A minibinder against a WhiB family regulator from Scardovia wiggsiae

The target was a WhiB family transcriptional regulator from Scardovia wiggsiae, or possibly one domain of it, and the binder was a 67-residue miniprotein. All structures and effects on binding were computed, not measured.

Target sequence: MTSFRKTSAVRGKGSSVMAWQEAARCRGLSARRADELFFAERPTRSGTAQAVLFCHQCPVRCECAALGLAYSFEQGIFGGLPFYARKALRVLFYERVEVDHRAFERAAVRDRFVAFRDFIDKDPEVLVEAVVKGREDAHAAQRRRQATQPVQRVSRVPVGESVPMGAQGILF

Starting design: MREFPDPDDRPVAFSTRAAAAILAQFDRLGVELRLVPSEDADGSPVSAVLTPDGLRMASPDYEELLR

A model of the two together, with the target as the first chain:
Amino acid sequence: MTSFRKTSAVRGKGSSVMAWQEAARCRGLSARRADELFFAERPTRSGTAQAVLFCHQCPVRCECAALGLAYSFEQGIFGGLPFYARKALRVLFYERVEVDHRAFERAAVRDRFVAFRDFIDKDPEVLVEAVVKGREDAHAAQRRRQATQPVQRVSRVPVGESVPMGAQGILF
Amino acid sequence: MREFPDPDDRPVAFSTRAAAAILAQFDRLGVELRLVPSEDADGSPVSAVLTPDGLRMASPDYEELLR
């Protein structure tokens, strides 16, 4: 019953919940290029920005973002959103969409995808909000880690200054 | 060229590392997968995993990773 062969003509491309994939901009990329854009081994700010711009021009970027939420992918960029932004987008969804959180987390992937897609379609600007919130959340978490770590090397510059120029007490 | 795969059904192909990460996530979710023949953007044969919802994600390495 599963389709190891192309039988989508019987069901039509528009009947599948994942038929939108046929319109994805990244479909024309080689495996190497897709890896470089969306699954970089060491992500850089410049490389992430390139992927975001590429996905911004994708006609199905909202569906792609919803895919990343529905399958809970923890790596890669989906719909122009790296994982930290997708985490924030999920929080925004639960803040604004009235669902039984526990039941929704156990729902079928298809049902979660449809709910996430519809949420984003109603207000695509939520993708921008998710990036902003995700950066703020990551920054706040970094501040909490820094606030709980002793500043031993920096504090040896008391002040005092008898210390060689260590340059960056704040690096740490 | 055979009648399948349809050129419009070519998913994005990923390397071994990306494919392994994708498979681990599918396994964590308990998603049933099927392995289907496909092509990459260059027309080279690859395999794709197919979910019950119709998601296709290709890799040259899925057959090796799934054994």

The starting design laid its first helix along the target's aromatic residues Phe39, Phe73 and Tyr71, covering them with Arg17, Ala18, Ile22, Gln25, Phe26 and Leu29. In the binder's preceding loop, Phe14 also touched target Phe39, Ser15 hydrogen-bonded to target Asp35, and Asp6 and Asp8 formed salt bridges with target Lys6 and Arg27. From the binder's third strand, Leu55 rested against target Met18, Gln21, Leu67 and Tyr71. Each mutant was made from, and compared with, the best design up to that point, called the parent.

1. The predicted result of Gln25Arg was much poorer binding. In the parent, this helix glutamine hydrogen-bonded to the backbone of target Tyr71 and Ser72 and lay against Phe73. The mutant could not be placed reliably on the target, which suggested that a longer, charged side chain was a poor substitute for the neutral amide. The edit was dropped.

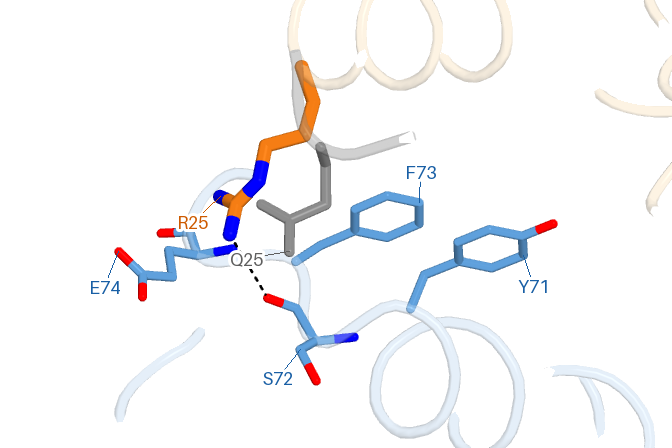
Gln25Arg near target Tyr71, Ser72, Phe73 and Glu74, with the old side chain gray, the new one orange and the target's residues blue. Only one of the repeated predictions is pictured each time, with dashes for its possible hydrogen bonds; the description keeps to bonds found in a majority of the models.

2. The mutant combining Phe14Met, Leu35Met and Asp42Glu was expected to lose much of the parent's affinity. Loop residue Phe14 had leaned on target Phe39, whereas binder Leu35, in the first strand, and Asp42, in a loop, had no lasting contact. No dependable pose emerged. Loss of the aromatic pairing was a plausible cause, but the edits were not separated, and none was kept.

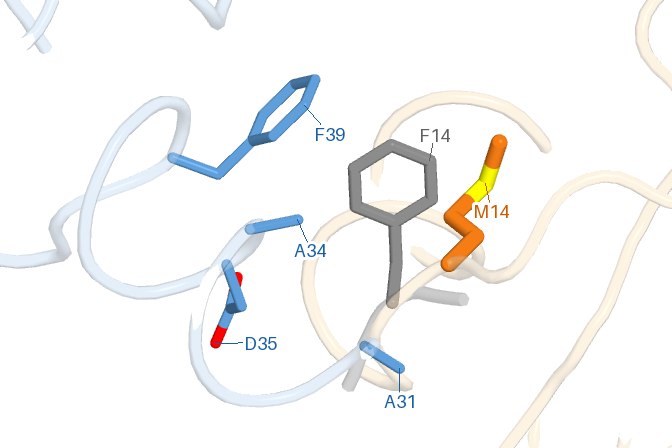
Phe14Met beside target Ala31, Ala34, Asp35 and Phe39.

3. With Asp42Arg in place, the binder was predicted to fall far short of the parent. The loop aspartate had no steady partner on the target, yet reversing its charge left the binding mode uncertain. The contacts did not explain the loss, and the parent stood.

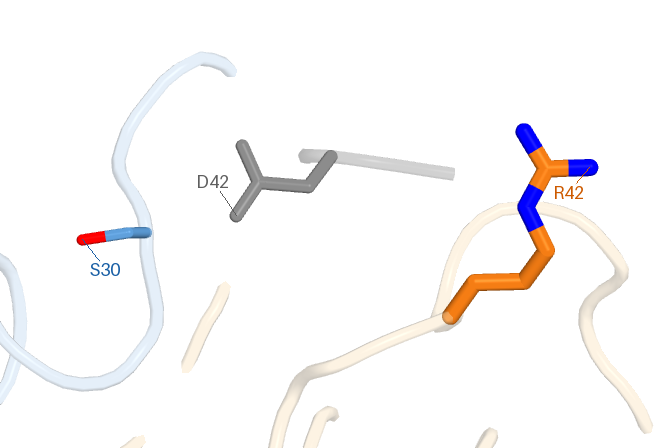
Asp42Arg near target Ser30, with the mutant laid onto the parent's pose.

4. For Leu33Tyr, the computed verdict was improved binding. Neither side chain at this loop position held a contact with the target, so the benefit was presumably indirect. Elsewhere, binder Ser15 came to rest on target Phe39, and binder Leu29 reached target Val109. Target Arg27 lost its salt bridge to binder Asp8 and its hydrogen bond to the backbone of binder Arg10, whose positive charge now lay close to its own. The added packing may have outweighed these costs. This mutant became the parent.

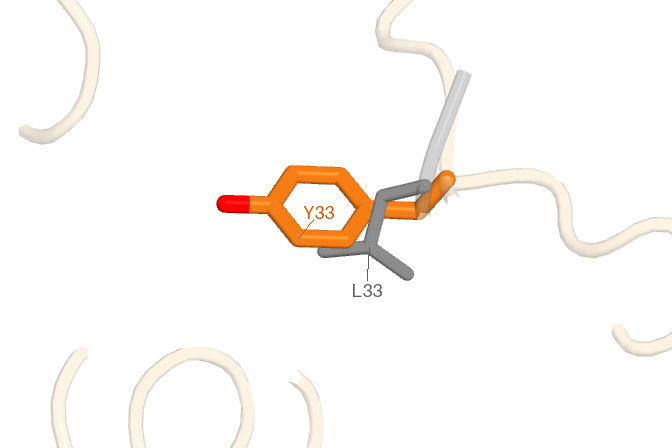
Leu33Tyr, with no target residue near enough to be drawn.

5. The Phe26Met mutant was expected to keep roughly the parent's affinity. The helix phenylalanine had touched target Tyr71 and Phe73, while methionine reached only Tyr71. A flexible nonpolar side chain apparently served about as well as a ring here. Having brought no gain, the edit was not carried forward.

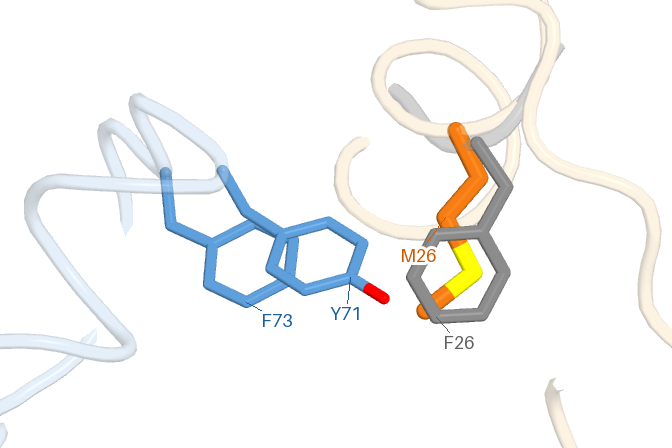
Phe26Met beside target Tyr71 and Phe73.

6. Carrying Leu29Thr, the binder was modelled as binding less well than the parent. This helix leucine had lain against target Tyr71 and Val109, but the shorter, more polar threonine held on to neither. Binder Gln25 also lost its packing against target Ser72 and Phe73. Binder Thr51 gained a hydrogen bond and packing with target Tyr71, evidently too little to replace the nonpolar reach of leucine, which was retained.

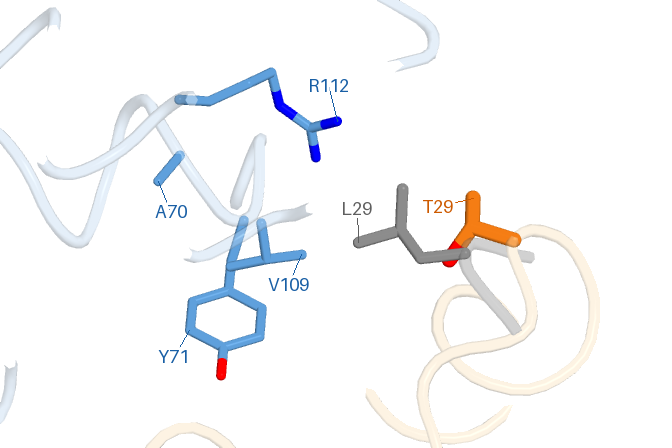
Leu29Thr with target Ala70, Tyr71, Val109 and Arg112.

7. The prediction for Leu55Gln was much weaker binding. From the third strand, leucine had covered target Leu67 and Tyr71, and with glutamine there was no trustworthy pose. Burying an amide against this largely nonpolar patch would probably cost hydrogen bonds to water without replacing them. The edit was rejected.

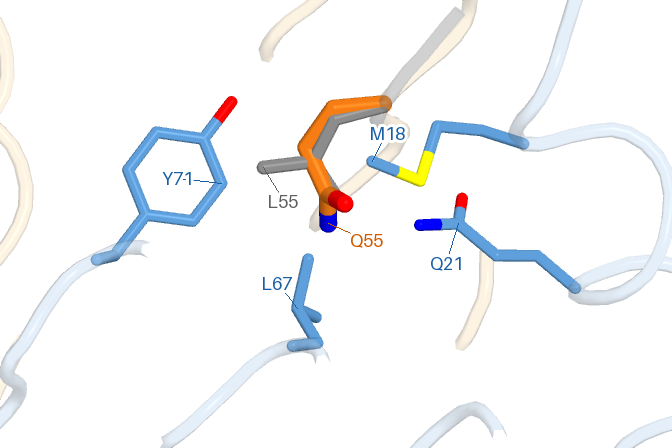
Leu55Gln with target Met18, Gln21, Leu67 and Tyr71.

8. The Arg10His mutant was predicted to have about the same affinity as the parent. The loop arginine had pressed against target Arg27 despite their like charges. Histidine removed that pairing and hydrogen-bonded to Arg27 through its backbone, but binder Val12 and Ala18 lost touch with target Gln21 and Gln75, respectively. Gains and losses may have cancelled, and the parent was unchanged.

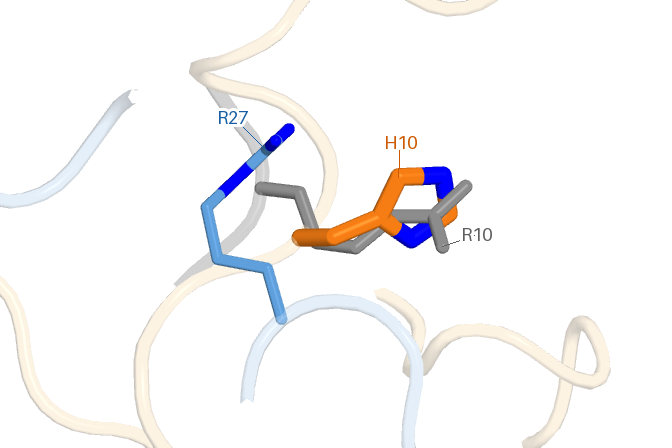
Arg10His beside target Arg27, with the parent laid onto the mutant's pose.

9. With Gly54Met, the binder was computed to underperform the parent by a wide margin. This glycine in the third strand had made a backbone hydrogen bond to target Gln21, and the mutant found no well-defined position. So close an approach of the backbone probably left little room for a side chain, although the strand may also have needed glycine's conformational freedom. Glycine stayed.

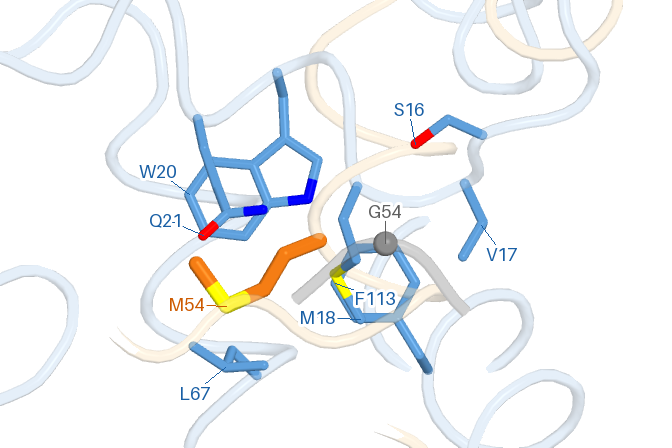
Gly54Met among target Met18, Trp20, Gln21, Leu67 and their neighbours, with the mutant laid onto the parent's pose.

10. Taken together, Ser15Ala, Leu55Val and Arg56Lys left predicted binding essentially unaffected. In the loop, Ala15 kept serine's contact with target Phe39 but lacked its hydrogen bond to target Asp35. In the strand, Val55 still touched target Tyr71 and exchanged target Leu67 for Met18. Lys56 preserved the backbone hydrogen bond to target Gln21 and the salt bridge to target Glu22, without arginine's close approach to target Arg27. Conserving the strand's nonpolar and basic character seemed to suffice, though opposing effects could have been hidden. The edits were not adopted.

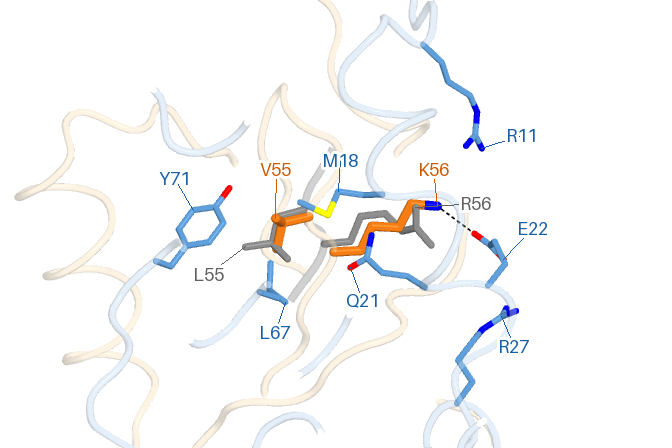
Leu55Val and Arg56Lys with target residues including Met18, Gln21, Glu22, Arg27, Leu67 and Tyr71.

11. The mutant bearing Asp9Glu, Asp42Asn and Asp53Ile was expected to lose a great deal of affinity. All three positions lay in loops. Glu9 came near the like charge of target Glu22, where aspartate had made no steady contact, and Asn42 only grazed target Ser30, on which Asp42 had rested in this parent. Ile53 kept aspartate's contact with target Arg110 and added target Met18 and Tyr71. The pose shifted, with binder Ala21 and Thr51 gaining contacts, while binder Gln25 lost its hydrogen bond to target Tyr71 and binder Leu29 left target Val109. This mutant alone could not apportion the blame, and it was discarded.

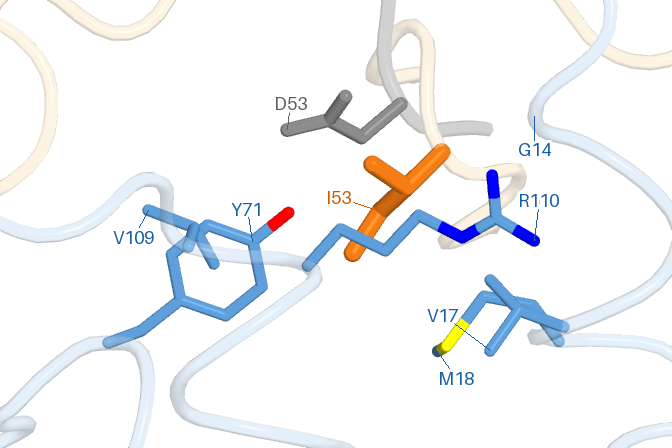
Asp53Ile with target Gly14, Val17, Met18, Tyr71, Val109 and Arg110.

12. With Val46Asp in place, the binder was predicted to bind far more weakly than the parent. Valine, in the second strand, had only brushed target Ala31, and the mutant had no reliable pose. So slight a contact hardly explained the result. Aspartate is a poor strand former and may have disturbed the binder's own fold. Valine was kept.

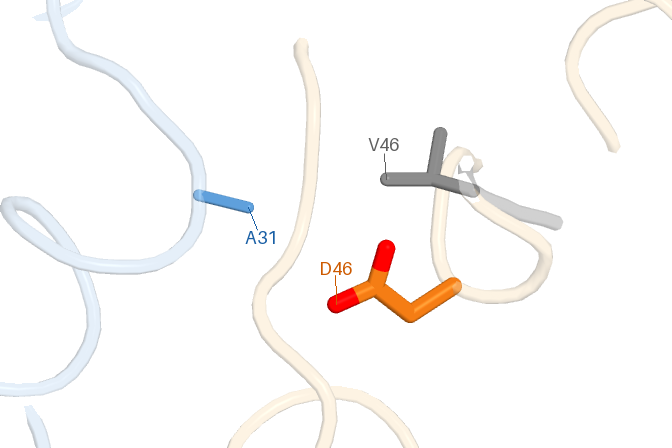
Val46Asp near target Ala31.

13. For Asp53Ile alone, the computed outcome was much poorer binding. Isoleucine again added target Met18 and Tyr71 to the contact with Arg110. Binder Thr51 again gained a hydrogen bond to target Tyr71, and binder Leu29 lost target Val109. This edit was thus sufficient for a loss like that of mutant 11, despite its extra packing. An acidic residue may have better suited the neighbourhood of target Arg110, or the shape of the binder's loop. The parent stood.

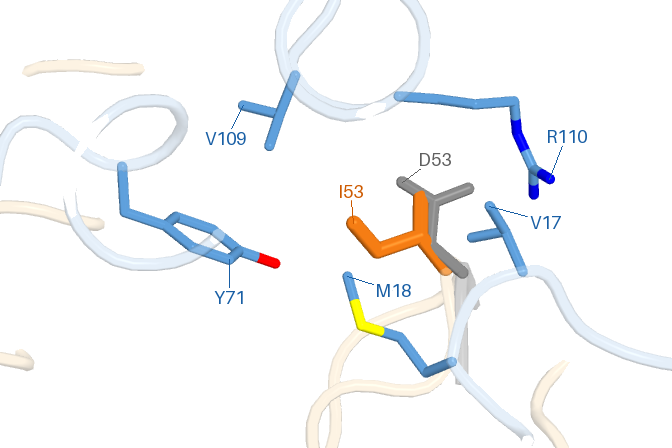
Asp53Ile with target Val17, Met18, Tyr71, Val109 and Arg110.

14. The Ala13Ile mutant was expected to gain affinity for the target. The loop alanine had lightly touched target Leu29, Ser30, Ala31 and Ala34, while isoleucine made no persistent contact, so local packing did not explain the gain. Elsewhere, binder Asp53 formed a salt bridge with target Arg110, which may have contributed. The mutant, now carrying Leu33Tyr and Ala13Ile, became the parent.

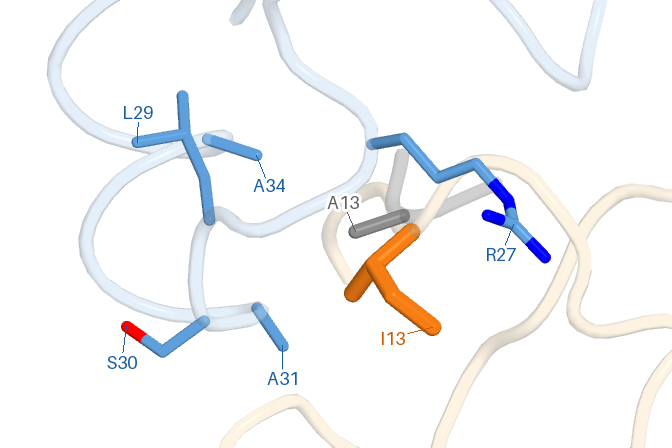
Ala13Ile with target Arg27, Leu29, Ser30, Ala31 and Ala34.

15. Given Gly30Ile, the binder was modelled as far weaker than the parent. The glycine sat in the loop just beyond the first helix, without a steady target contact, and the mutant could not be positioned with confidence. Glycines at helix ends often adopt backbone angles that branched residues resist, so strain in the binder was a reasonable inference. The edit was dropped.

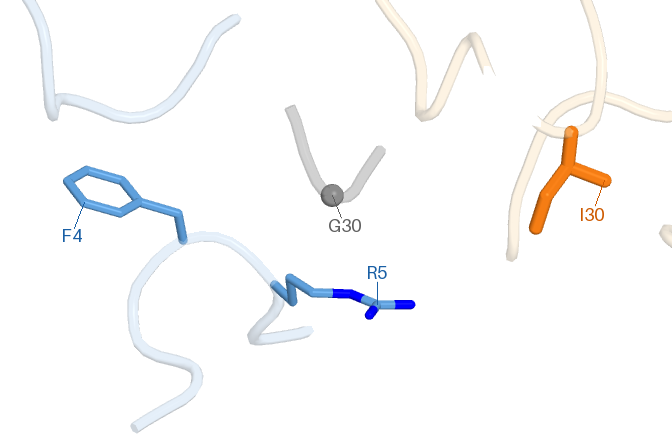
Gly30Ile near target Phe4 and Arg5, with the mutant laid onto the parent's pose.

16. The predicted effect of Ile22Lys was poorer binding. The helix isoleucine had rested on target Phe73. Lysine kept that contact and added a hydrogen bond to the backbone of target Tyr71, but the binder took up a different pose. The new bond probably did not repay the cost of bringing a charge onto this aromatic surface, and isoleucine was retained.

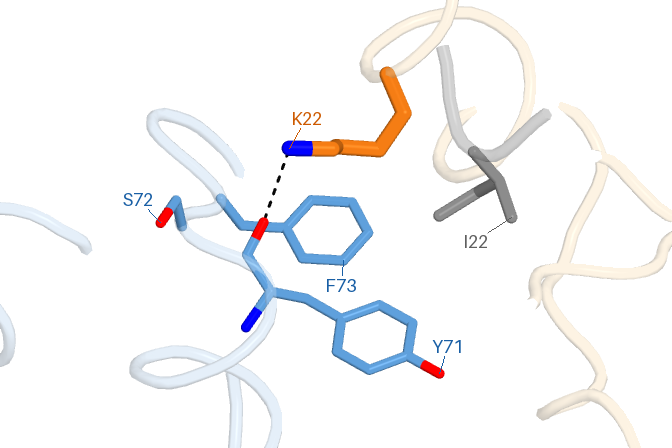
Ile22Lys beside target Tyr71, Ser72 and Phe73.

17. The mutant combining Ile13Ala, Ser15Gly and Leu50Gln was expected to bind more tightly than the parent. The restored Ala13 lay against target Ala31, a contact isoleucine had lacked. Where Ser15 had only skimmed target Asp35 and Phe39, the backbone of Gly15 hydrogen-bonded to Asp35 and to the backbone of target Ala31. Position 50, in the second strand, had no steady contact before or after. As the pose shifted, binder Arg10 and Arg17 bonded to the backbone of target Arg27 and Phe39, and binder Val12 moved from target Gln21 to Cys26. The Asp53 salt bridge and the contact of binder Leu29 with target Val109 were lost. Glycine may have let the loop settle closer, but no edit was isolated. All three were carried forward.

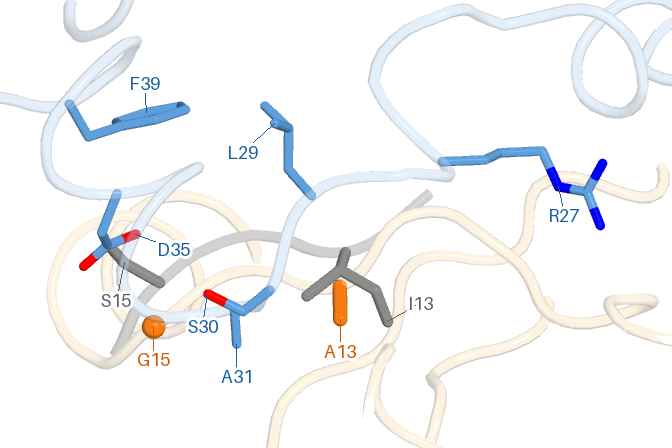
Ile13Ala and Ser15Gly with target Arg27, Leu29, Ser30, Ala31, Asp35 and Phe39.

18. With Arg2Gly in place, the binder was predicted to match the parent. The arginine, near the amino terminus, had made only glancing contact with target Glu22, and glycine made none that lasted. Binder Gln25 picked up packing against target Ser72. The arginine side chain appeared dispensable, but the edit offered no advantage and was not kept.

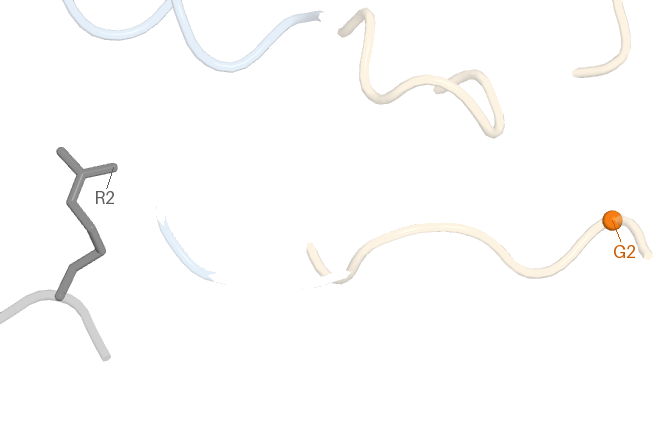
Arg2Gly, with the parent laid onto the mutant's pose and no target residue near enough to be drawn.

The best design overall was mutant 17. Because position 13 had returned to alanine, it differed from the start only by Ser15Gly, Leu33Tyr and Leu50Gln. It was predicted to bind far better than the starting design, with a confidently modelled interface.

Final design: MREFPDPDDRPVAFGTRAAAAILAQFDRLGVEYRLVPSEDADGSPVSAVQTPDGLRMASPDYEELLR

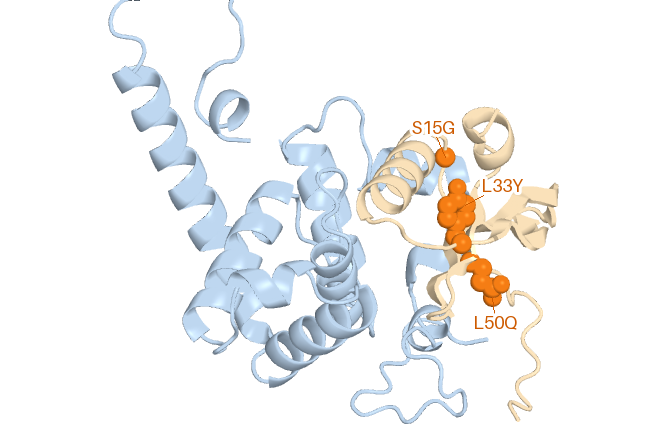
The whole final complex, with the target pale blue, the binder pale orange and the side chains that differ from the start shown as orange spheres.

The predictions favored a binder that covered the target's aromatic residues with nonpolar side chains: Phe14 and Ala18 on target Phe39, Ile22 on target Phe73, and Phe26, Leu29, Val31 and Leu55 around target Tyr71. Methionine was tolerated at binder position 26, as was valine at 55 in combination with other edits. Around this core, the favored polar contacts relied heavily on backbone groups. Binder Gln25 bonded to the backbone of target Tyr71 and Ser72, the binder's backbone from Gly15 to Ala18 engaged target Asp35, and the backbone at binder position 56 held target Gln21. Aspartate was preferred to isoleucine at binder position 53, beside target Arg110.

The predictions disfavored positive charge at binder positions 22 and 25, polar replacements for Leu29 and Leu55, and bulky side chains in place of Gly30 and Gly54. Binder positions with little or no target contact also mattered, since tyrosine was favored at 33, while arginine at 42 and aspartate at 46 were strongly disfavored.